A tryptophan in the last helix of UPF0235 protein CL721_02300, from Chloroflexota, is the most distinctive residue of the site studied here. The binder is a nanobody, numbered sequentially along its chain.

Target: MASVSSENFTLKVRVQPRASRNQVDGFEEGVIRLRTTASPTNGQANDGVIALLSDVLGISKSRLTIVRGHSSKNKLVSVATLMEQEVRHRIKTWLEGT

Starting nanobody: EVQLVESGGGLVQAGGSLRLSCAASGSIDSDNVMGWYRQAPGKQRVVVASISSKGTITYSNSVKGRFTISRDNAKNTVYLQMNSLKPEDTAVYYCWLRDSSKRRYWGQGTQVTVSS

This is the structural model for those sequences.
């Protein structure tokens, strides 16, 4: 087995606040764009981001951790147990189906 | 123009079941997605489930195994069978349709209340 980084894949997230609903707007250049009904500077917005990503990626919330940008529209989210290629695939599938 | 009419909401005890229906009328493309969002008091409006005209289904993790979405393409009607209901499922449930041009239409919402 080649040496494997212990780092989880880090997903770049851009949050657009004050939407009428939580949804995925797009995925370009490795950045998933989300709309939320709450301000991204609010802890409830962070819970909403994690919940939406859990649905999109089909993994439990415990596998998702905001590692940077807790009070920012631009967030970095650590994704445990999924490779980047699979993350990209699941996001694209979600966009097509919702 | 598309109109969506929800029915089937109401009050139910925890552990119970409800079946929501949403009928779409108007100019509906054969290639569309229908589904449900919900919004609880003080919470964000979030996806519950969706089903495309081709049969592709998505679920929120919070409802997988308990809710089942289905559709009748001939009637342009989507159904949500909600089993093993929990107080956390209390919300206004909104039917939606996304057409082939990515335009999205919404129903008025139907209240579901799950008492403990």
């Amino acid at each position: 087995m080649a040496s494997v980084s212990s780092e989880n894949f880090t997903l770049k997230v851009r949050v657009q606040p004050r939407a009428s609903r939580n949804q995925v707007d797009g995925f370009e250049e490795g950045v998933i764009r989300l709309r939320t009904t709450a301000s991204p500077t609010n802890g409830q917005a962070n819970d909403g981001v994690i919940a939406l990503l859990s649905d999109v990626l089909g993994i439990s919330k415990s596998r998702l951790t905001i590692v940077r940008g807790h009070s920012s529209k631009n967030k970095l989210v650590s994704v445990a147990t999924l490779m980047e290629q699979e993350v990209r695939h699941r996001i694209k599938t979600w966009l097509e189906g919702t | 123009e598309v109109q969506l009419v929800e029915s089937g909401g109401g009050l139910v005890q925890a552990g119970g079941s409800l079946r929501l229906s949403c009928a779409a009328s108007g100019s509906i493309d054969s290639d569309n997605v229908m589904g449900w969002y919900r919004q609880a008091p003080g919470k964000q409006r979030v996806v519950v489930a969706s089903i495309s005209s081709k049969g592709t289904i998505t679920y929120s993790n919070s409802v997988k195994g308990r809710f089942t979405i289905s559709r009748d393409n001939a009637k342009n009607t989507v159904y949500l069978q909600m089993n093993s209901l929990k107080p956390e499922d209390t919300a206004v449930y909104y039917c939606w349709l996304r057409d082939s041009s990515k335009r999205r239409y919404w129903g008025q919402g139907t209240q579901v209340t799950v008492s403990s």

All structures and outcomes here are model predictions, untested by experiment.

The site includes the target's W94, the chain end at T98, helical S54 and D55, and loop residues R21 and N22. Each variant is compared with the parent, the best design so far.

## Variant 1: S50T

Problem: What does S50T, an added methyl group in the binder's CDR2, do?

Solution: The calculation strongly disfavors it. S50 hydrogen-bonds to the backbone of target G97. Threonine keeps the hydroxyl, yet the variant cannot be placed reliably, which the contacts do not explain.

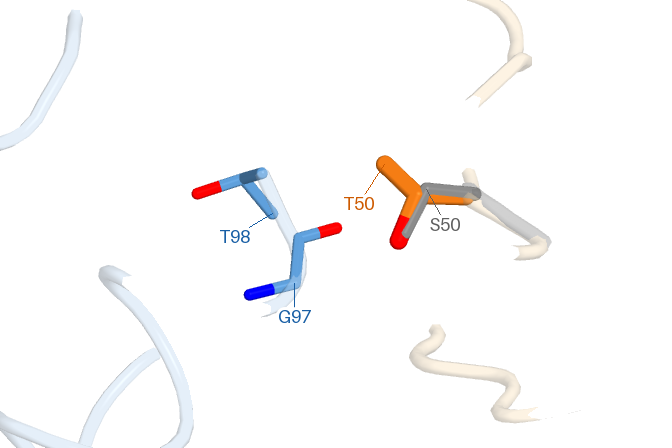
S50T on the parent's pose near target G97 and T98, with the old side chain gray, the new orange and target residues blue. These views use one predicted model apiece and draw its polar contacts as dashes; the description keeps to bonds found in a majority of the models.

## Variant 2: R104N

Problem: How does R104N, a shorter, neutral residue in CDR3, fare?

Solution: Computed binding goes down sharply, leaving no dependable pose. Binder R104 lies near the like-charged target R21, but also hydrogen-bonds to the backbone of target T98. Losing its reach or charge may outweigh any relief from repulsion.

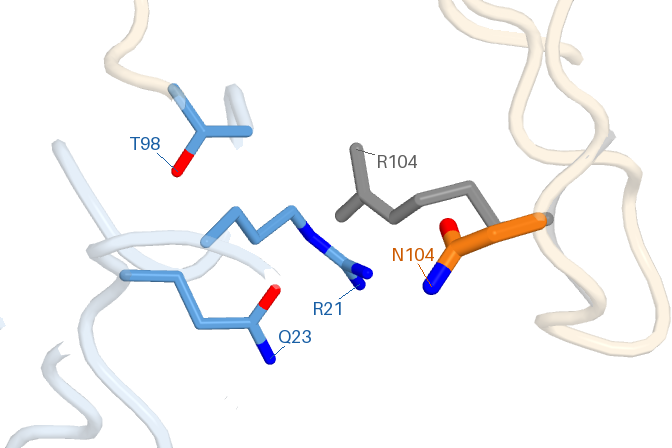
R104N on the parent's pose, with target R21, Q23 and T98.

## Variant 3: V33I and R104G

Problem: What follows from V33I in CDR1 together with R104G?

Solution: The pair is expected to hurt badly. Isoleucine enlarges a side chain resting on target G97, while glycine removes the one reaching T98. The placement becomes uncertain, and neither change can be blamed alone.

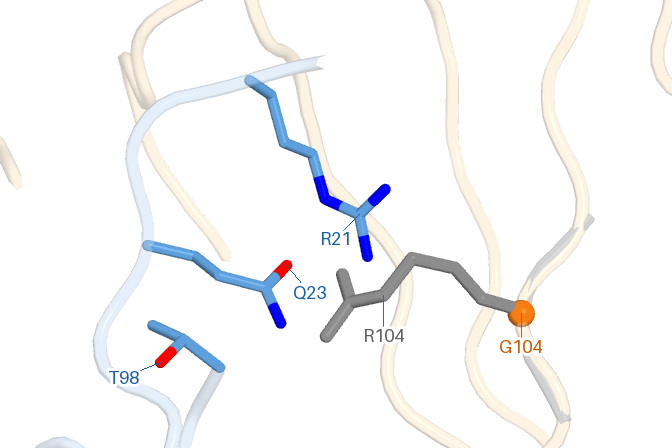
R104G on the parent's pose, with target R21, Q23 and T98.

## Variant 4: R104F

Problem: Can an aromatic ring, R104F, stand in for arginine?

Solution: This variant is far less likely to bind, by the model, and has no clear pose. Phenylalanine offers bulk but no hydrogen-bond donor for target T98, suggesting that size is insufficient.

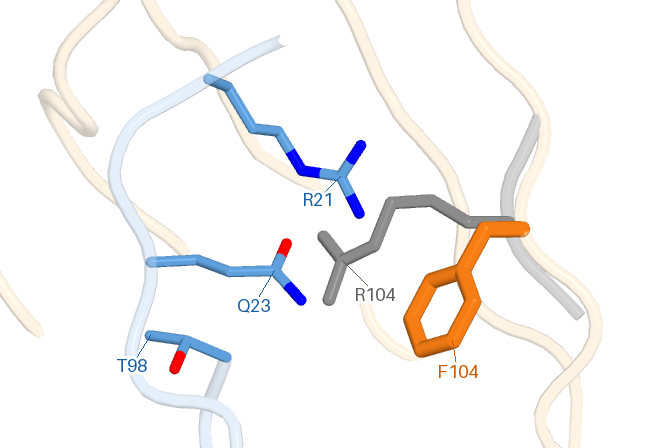
R104F on the parent's pose, with target R21, Q23 and T98.

## Variant 5: S50T and W96Y

Problem: What happens when S50T accompanies W96Y in CDR3?

Solution: Together they are predicted to diminish binding greatly. Binder W96 lies against target T98, and tyrosine's ring is smaller. But S50T alone already unsettles the complex, so the same result here says little about tyrosine.

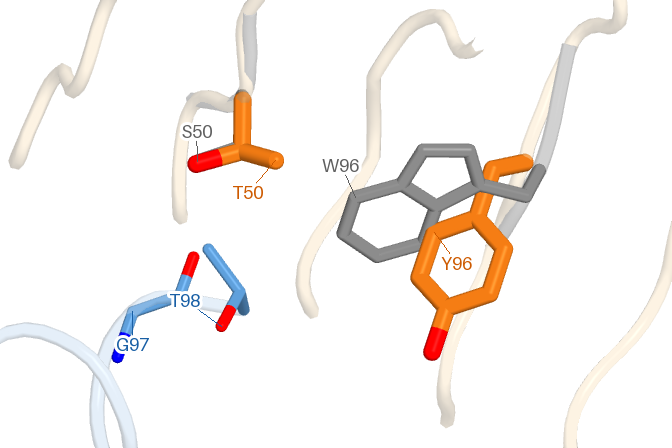
W96Y and S50T on the parent's pose, with target G97 and T98.

## Variant 6: R98Y

Problem: What is the effect of R98Y in the binder's CDR3?

Solution: Computed binding falls steeply, and no trustworthy pose remains. R98 hydrogen-bonds to the backbone of target L95 and E96 and touches T98. Exposed carbonyls at a helix end suit a flexible, positive donor, which tyrosine probably cannot imitate.

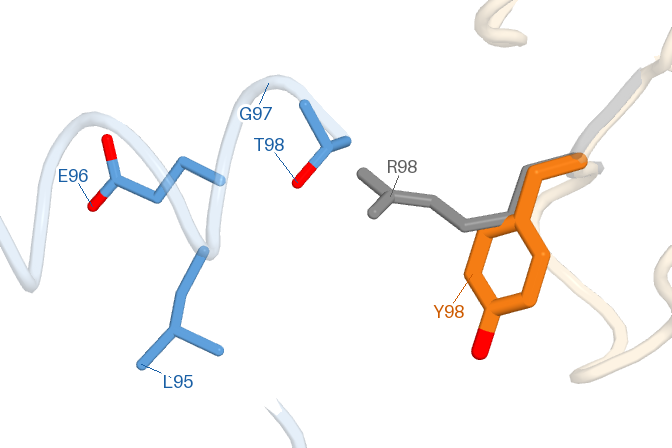
R98Y on the parent's pose, with target L95, E96, G97 and T98.

## Variant 7: V33W and Y59E

Problem: How does V33W in CDR1 combine with Y59E in CDR2?

Solution: The calculation favors the pair, and this becomes the parent. Valine touches only target G97, whereas tryptophan covers E96 too. Glycine leaves the backbone exposed, plausibly welcoming a flat ring. Binder position 59 grazes target W94 before, and D55 and W94 after.

Elsewhere, binder V47 gains contact with target T98 and binder T58 with T93, while binder W96 shifts from T98 to G97. Binder Q44 leaves target T37, and binder R98 loses its bond to L95. The credit belongs to the changes jointly.

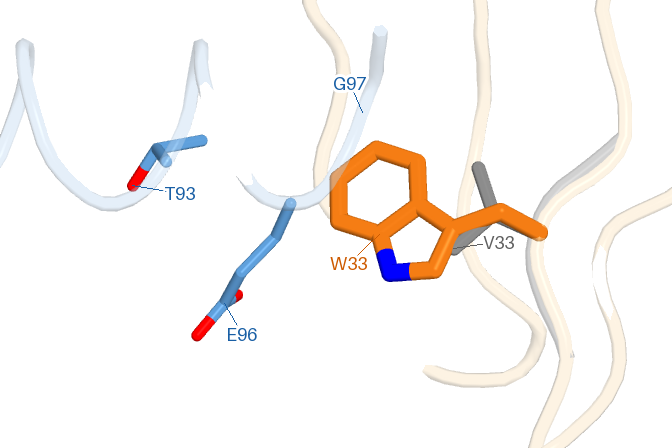
V33W, with the old binder laid onto the new pose, near target T93, E96 and G97.

## Variant 8: E59Y and R104N

Problem: What comes of reverting with E59Y while making R104N?

Solution: The combination is expected to hurt. The binder adopts a different pose, with Y59 brushing target Q85 instead of D55 and W94. N104 loses the bond to target T98 and finds no lasting partner. R104N could account for this, but the changes are not separated.

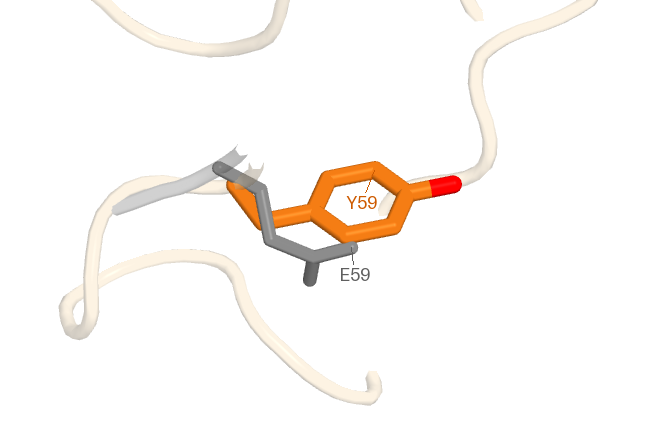
E59Y, with the old binder laid onto the new pose and no target residue near enough to draw.

## Variant 9: W33D

Problem: How does a small acid, W33D, behave in CDR1?

Solution: Binding is much less likely, by the model, and the pose is unresolved. Aspartate gives up the ring covering target E96 and G97, and its charge may also repel E96.

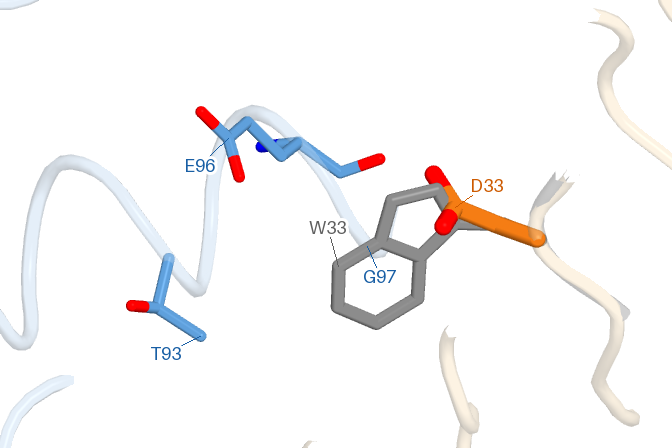
W33D on the parent's pose, with target T93, E96 and G97.

## Variant 10: W33T

Problem: What about the uncharged W33T?

Solution: It is heavily disfavored by the calculation, again without a reliable placement. Charge alone therefore seems an inadequate explanation: both replacements lack the broad surface that tryptophan lays over target E96 and G97.

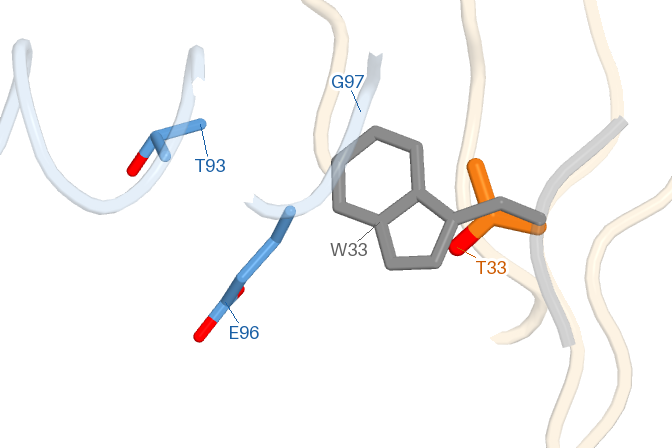
W33T on the parent's pose, with target T93, E96 and G97.

## Variant 11: R98K

Problem: Does exchanging positive residues with R98K matter?

Solution: Computed binding goes up, and K98 is carried forward. The parent's arginine bonds only to the backbone of target E96, while lysine reaches that of L95, E96 and T98. Its compact ammonium group may fit better among these oxygens.

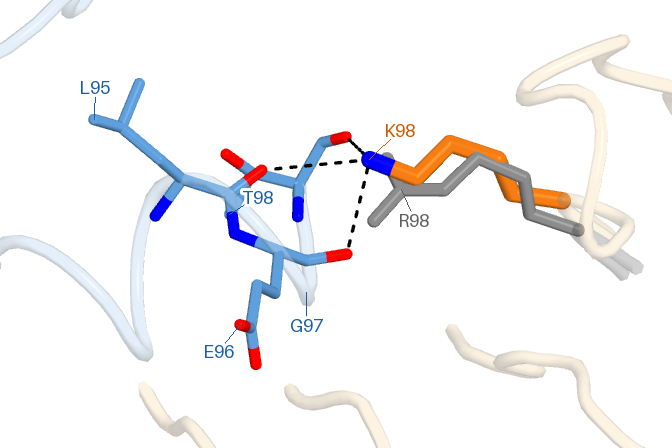
R98K with target L95, E96, G97 and T98.

## Variant 12: S50T

Problem: What does S50T do in the present parent?

Solution: Here it is predicted to boost binding, and it is kept. Threonine retains the hydrogen bond to target G97's backbone and also nestles against that residue, although binder V47 loses touch with target T98. The same change was very costly in the starting design, so its value appears to depend on the background, now W33, E59 and K98.

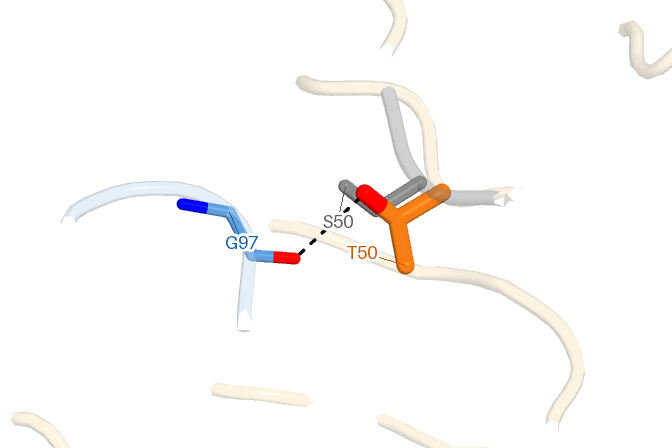
S50T with target G97.

## Variant 13: R104Y

Problem: How does R104Y, a ring bearing a hydroxyl, compare?

Solution: Computed binding drops a long way, and the model cannot settle on a pose. Tyrosine can donate a hydrogen bond, but apparently cannot replace arginine's link to target T98. Like asparagine, glycine and phenylalanine, it lacks positive charge.

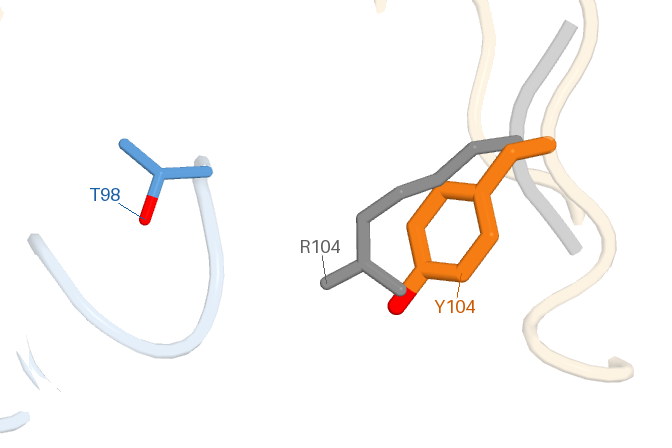
R104Y on the parent's pose, with target T98.

## Variant 14: T56S

Problem: What does removing a CDR2 methyl group with T56S do?

Solution: Predicted binding is about the same, so the parent stays. T56 only skims target T93, and serine makes no lasting contact, suggesting a peripheral position.

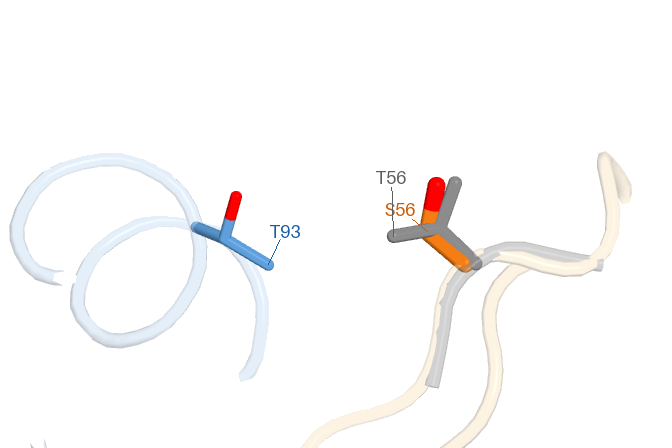
T56S with target T93.

## Variant 15: T58H and E59I

Problem: How do the CDR2 neighbors T58H and E59I fare together?

Solution: They are predicted to diminish binding. Binder T58 sits against target T93 and W94, but histidine keeps only W94. Isoleucine loses E59's light contact with target D55 and W94. Either loss could be responsible.

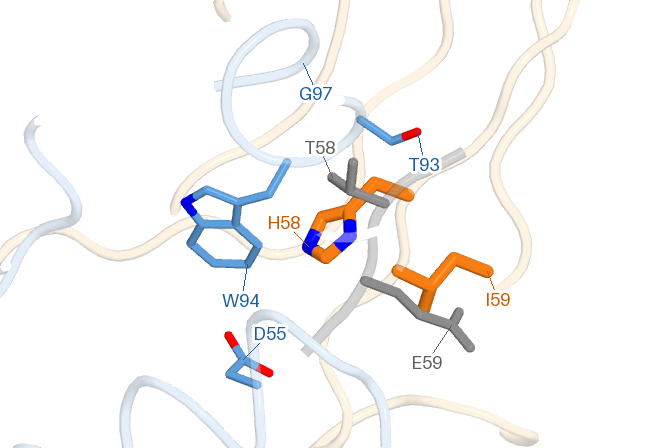
T58H and E59I with target D55, T93, W94 and G97.

## Variant 16: T56E and R104K

Problem: What results from pairing T56E with R104K?

Solution: The calculation shows little difference, and the parent is retained. Binder E56 trades a slight contact with target T93 for proximity to the like-charged E96. K104 merely brushes target T98, and binder S60 loses its bond to target D55. This tolerance hints that positive charge at position 104 matters more than arginine's hydrogen bond, though lysine is not tried alone.

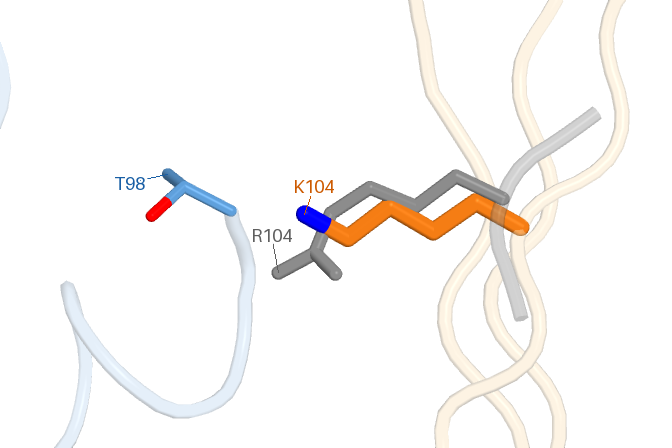
R104K with target T98.

## What the target wants

The best design is variant 12, carrying V33W, S50T, Y59E and R98K. The calculation favors it greatly over the start, with moderate confidence in the interface.

Final nanobody: EVQLVESGGGLVQAGGSLRLSCAASGSIDSDNWMGWYRQAPGKQRVVVATISSKGTITESNSVKGRFTISRDNAKNTVYLQMNSLKPEDTAVYYCWLKDSSKRRYWGQGTQVTVSS

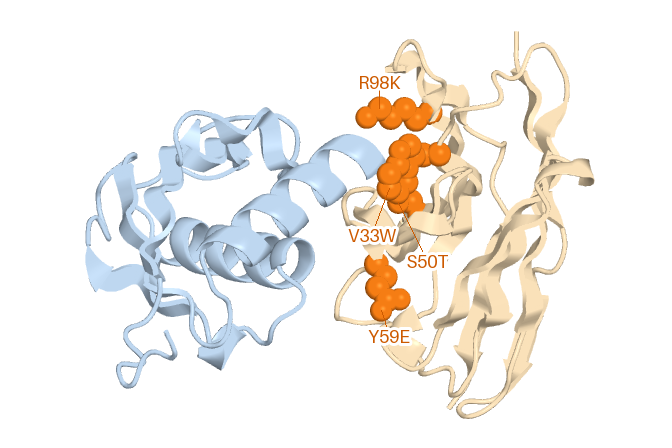
The final complex, with the target pale blue, the binder pale orange and changed side chains as orange spheres.

The predictions favor a binder that surrounds the end of the target's last helix. A broad ring at binder position 33 covers target E96 and G97 and bonds to E96's backbone. Lysine at binder 98 engages the backbone of target L95, E96 and T98, and binder 104 prefers a long, positive side chain near T98. Binder 50 supplies a hydroxyl to target G97, with threonine favored only in the later background.

Unchanged binder residues complete the interface: W96 against target G97 and T98, and V47 and T58 against W94. In the framework, Q44 bonds to target N22, S60 to D55, N61 to S54, D55 and I59, and K64 to G58. Most are never varied, so their preferences are unknown. Binder 56 seems tolerant, and the contribution of E59 remains unresolved.

The predictions argue against replacing binder W33 with small residues, tyrosine at 98, uncharged residues at 104, and T58H combined with E59I.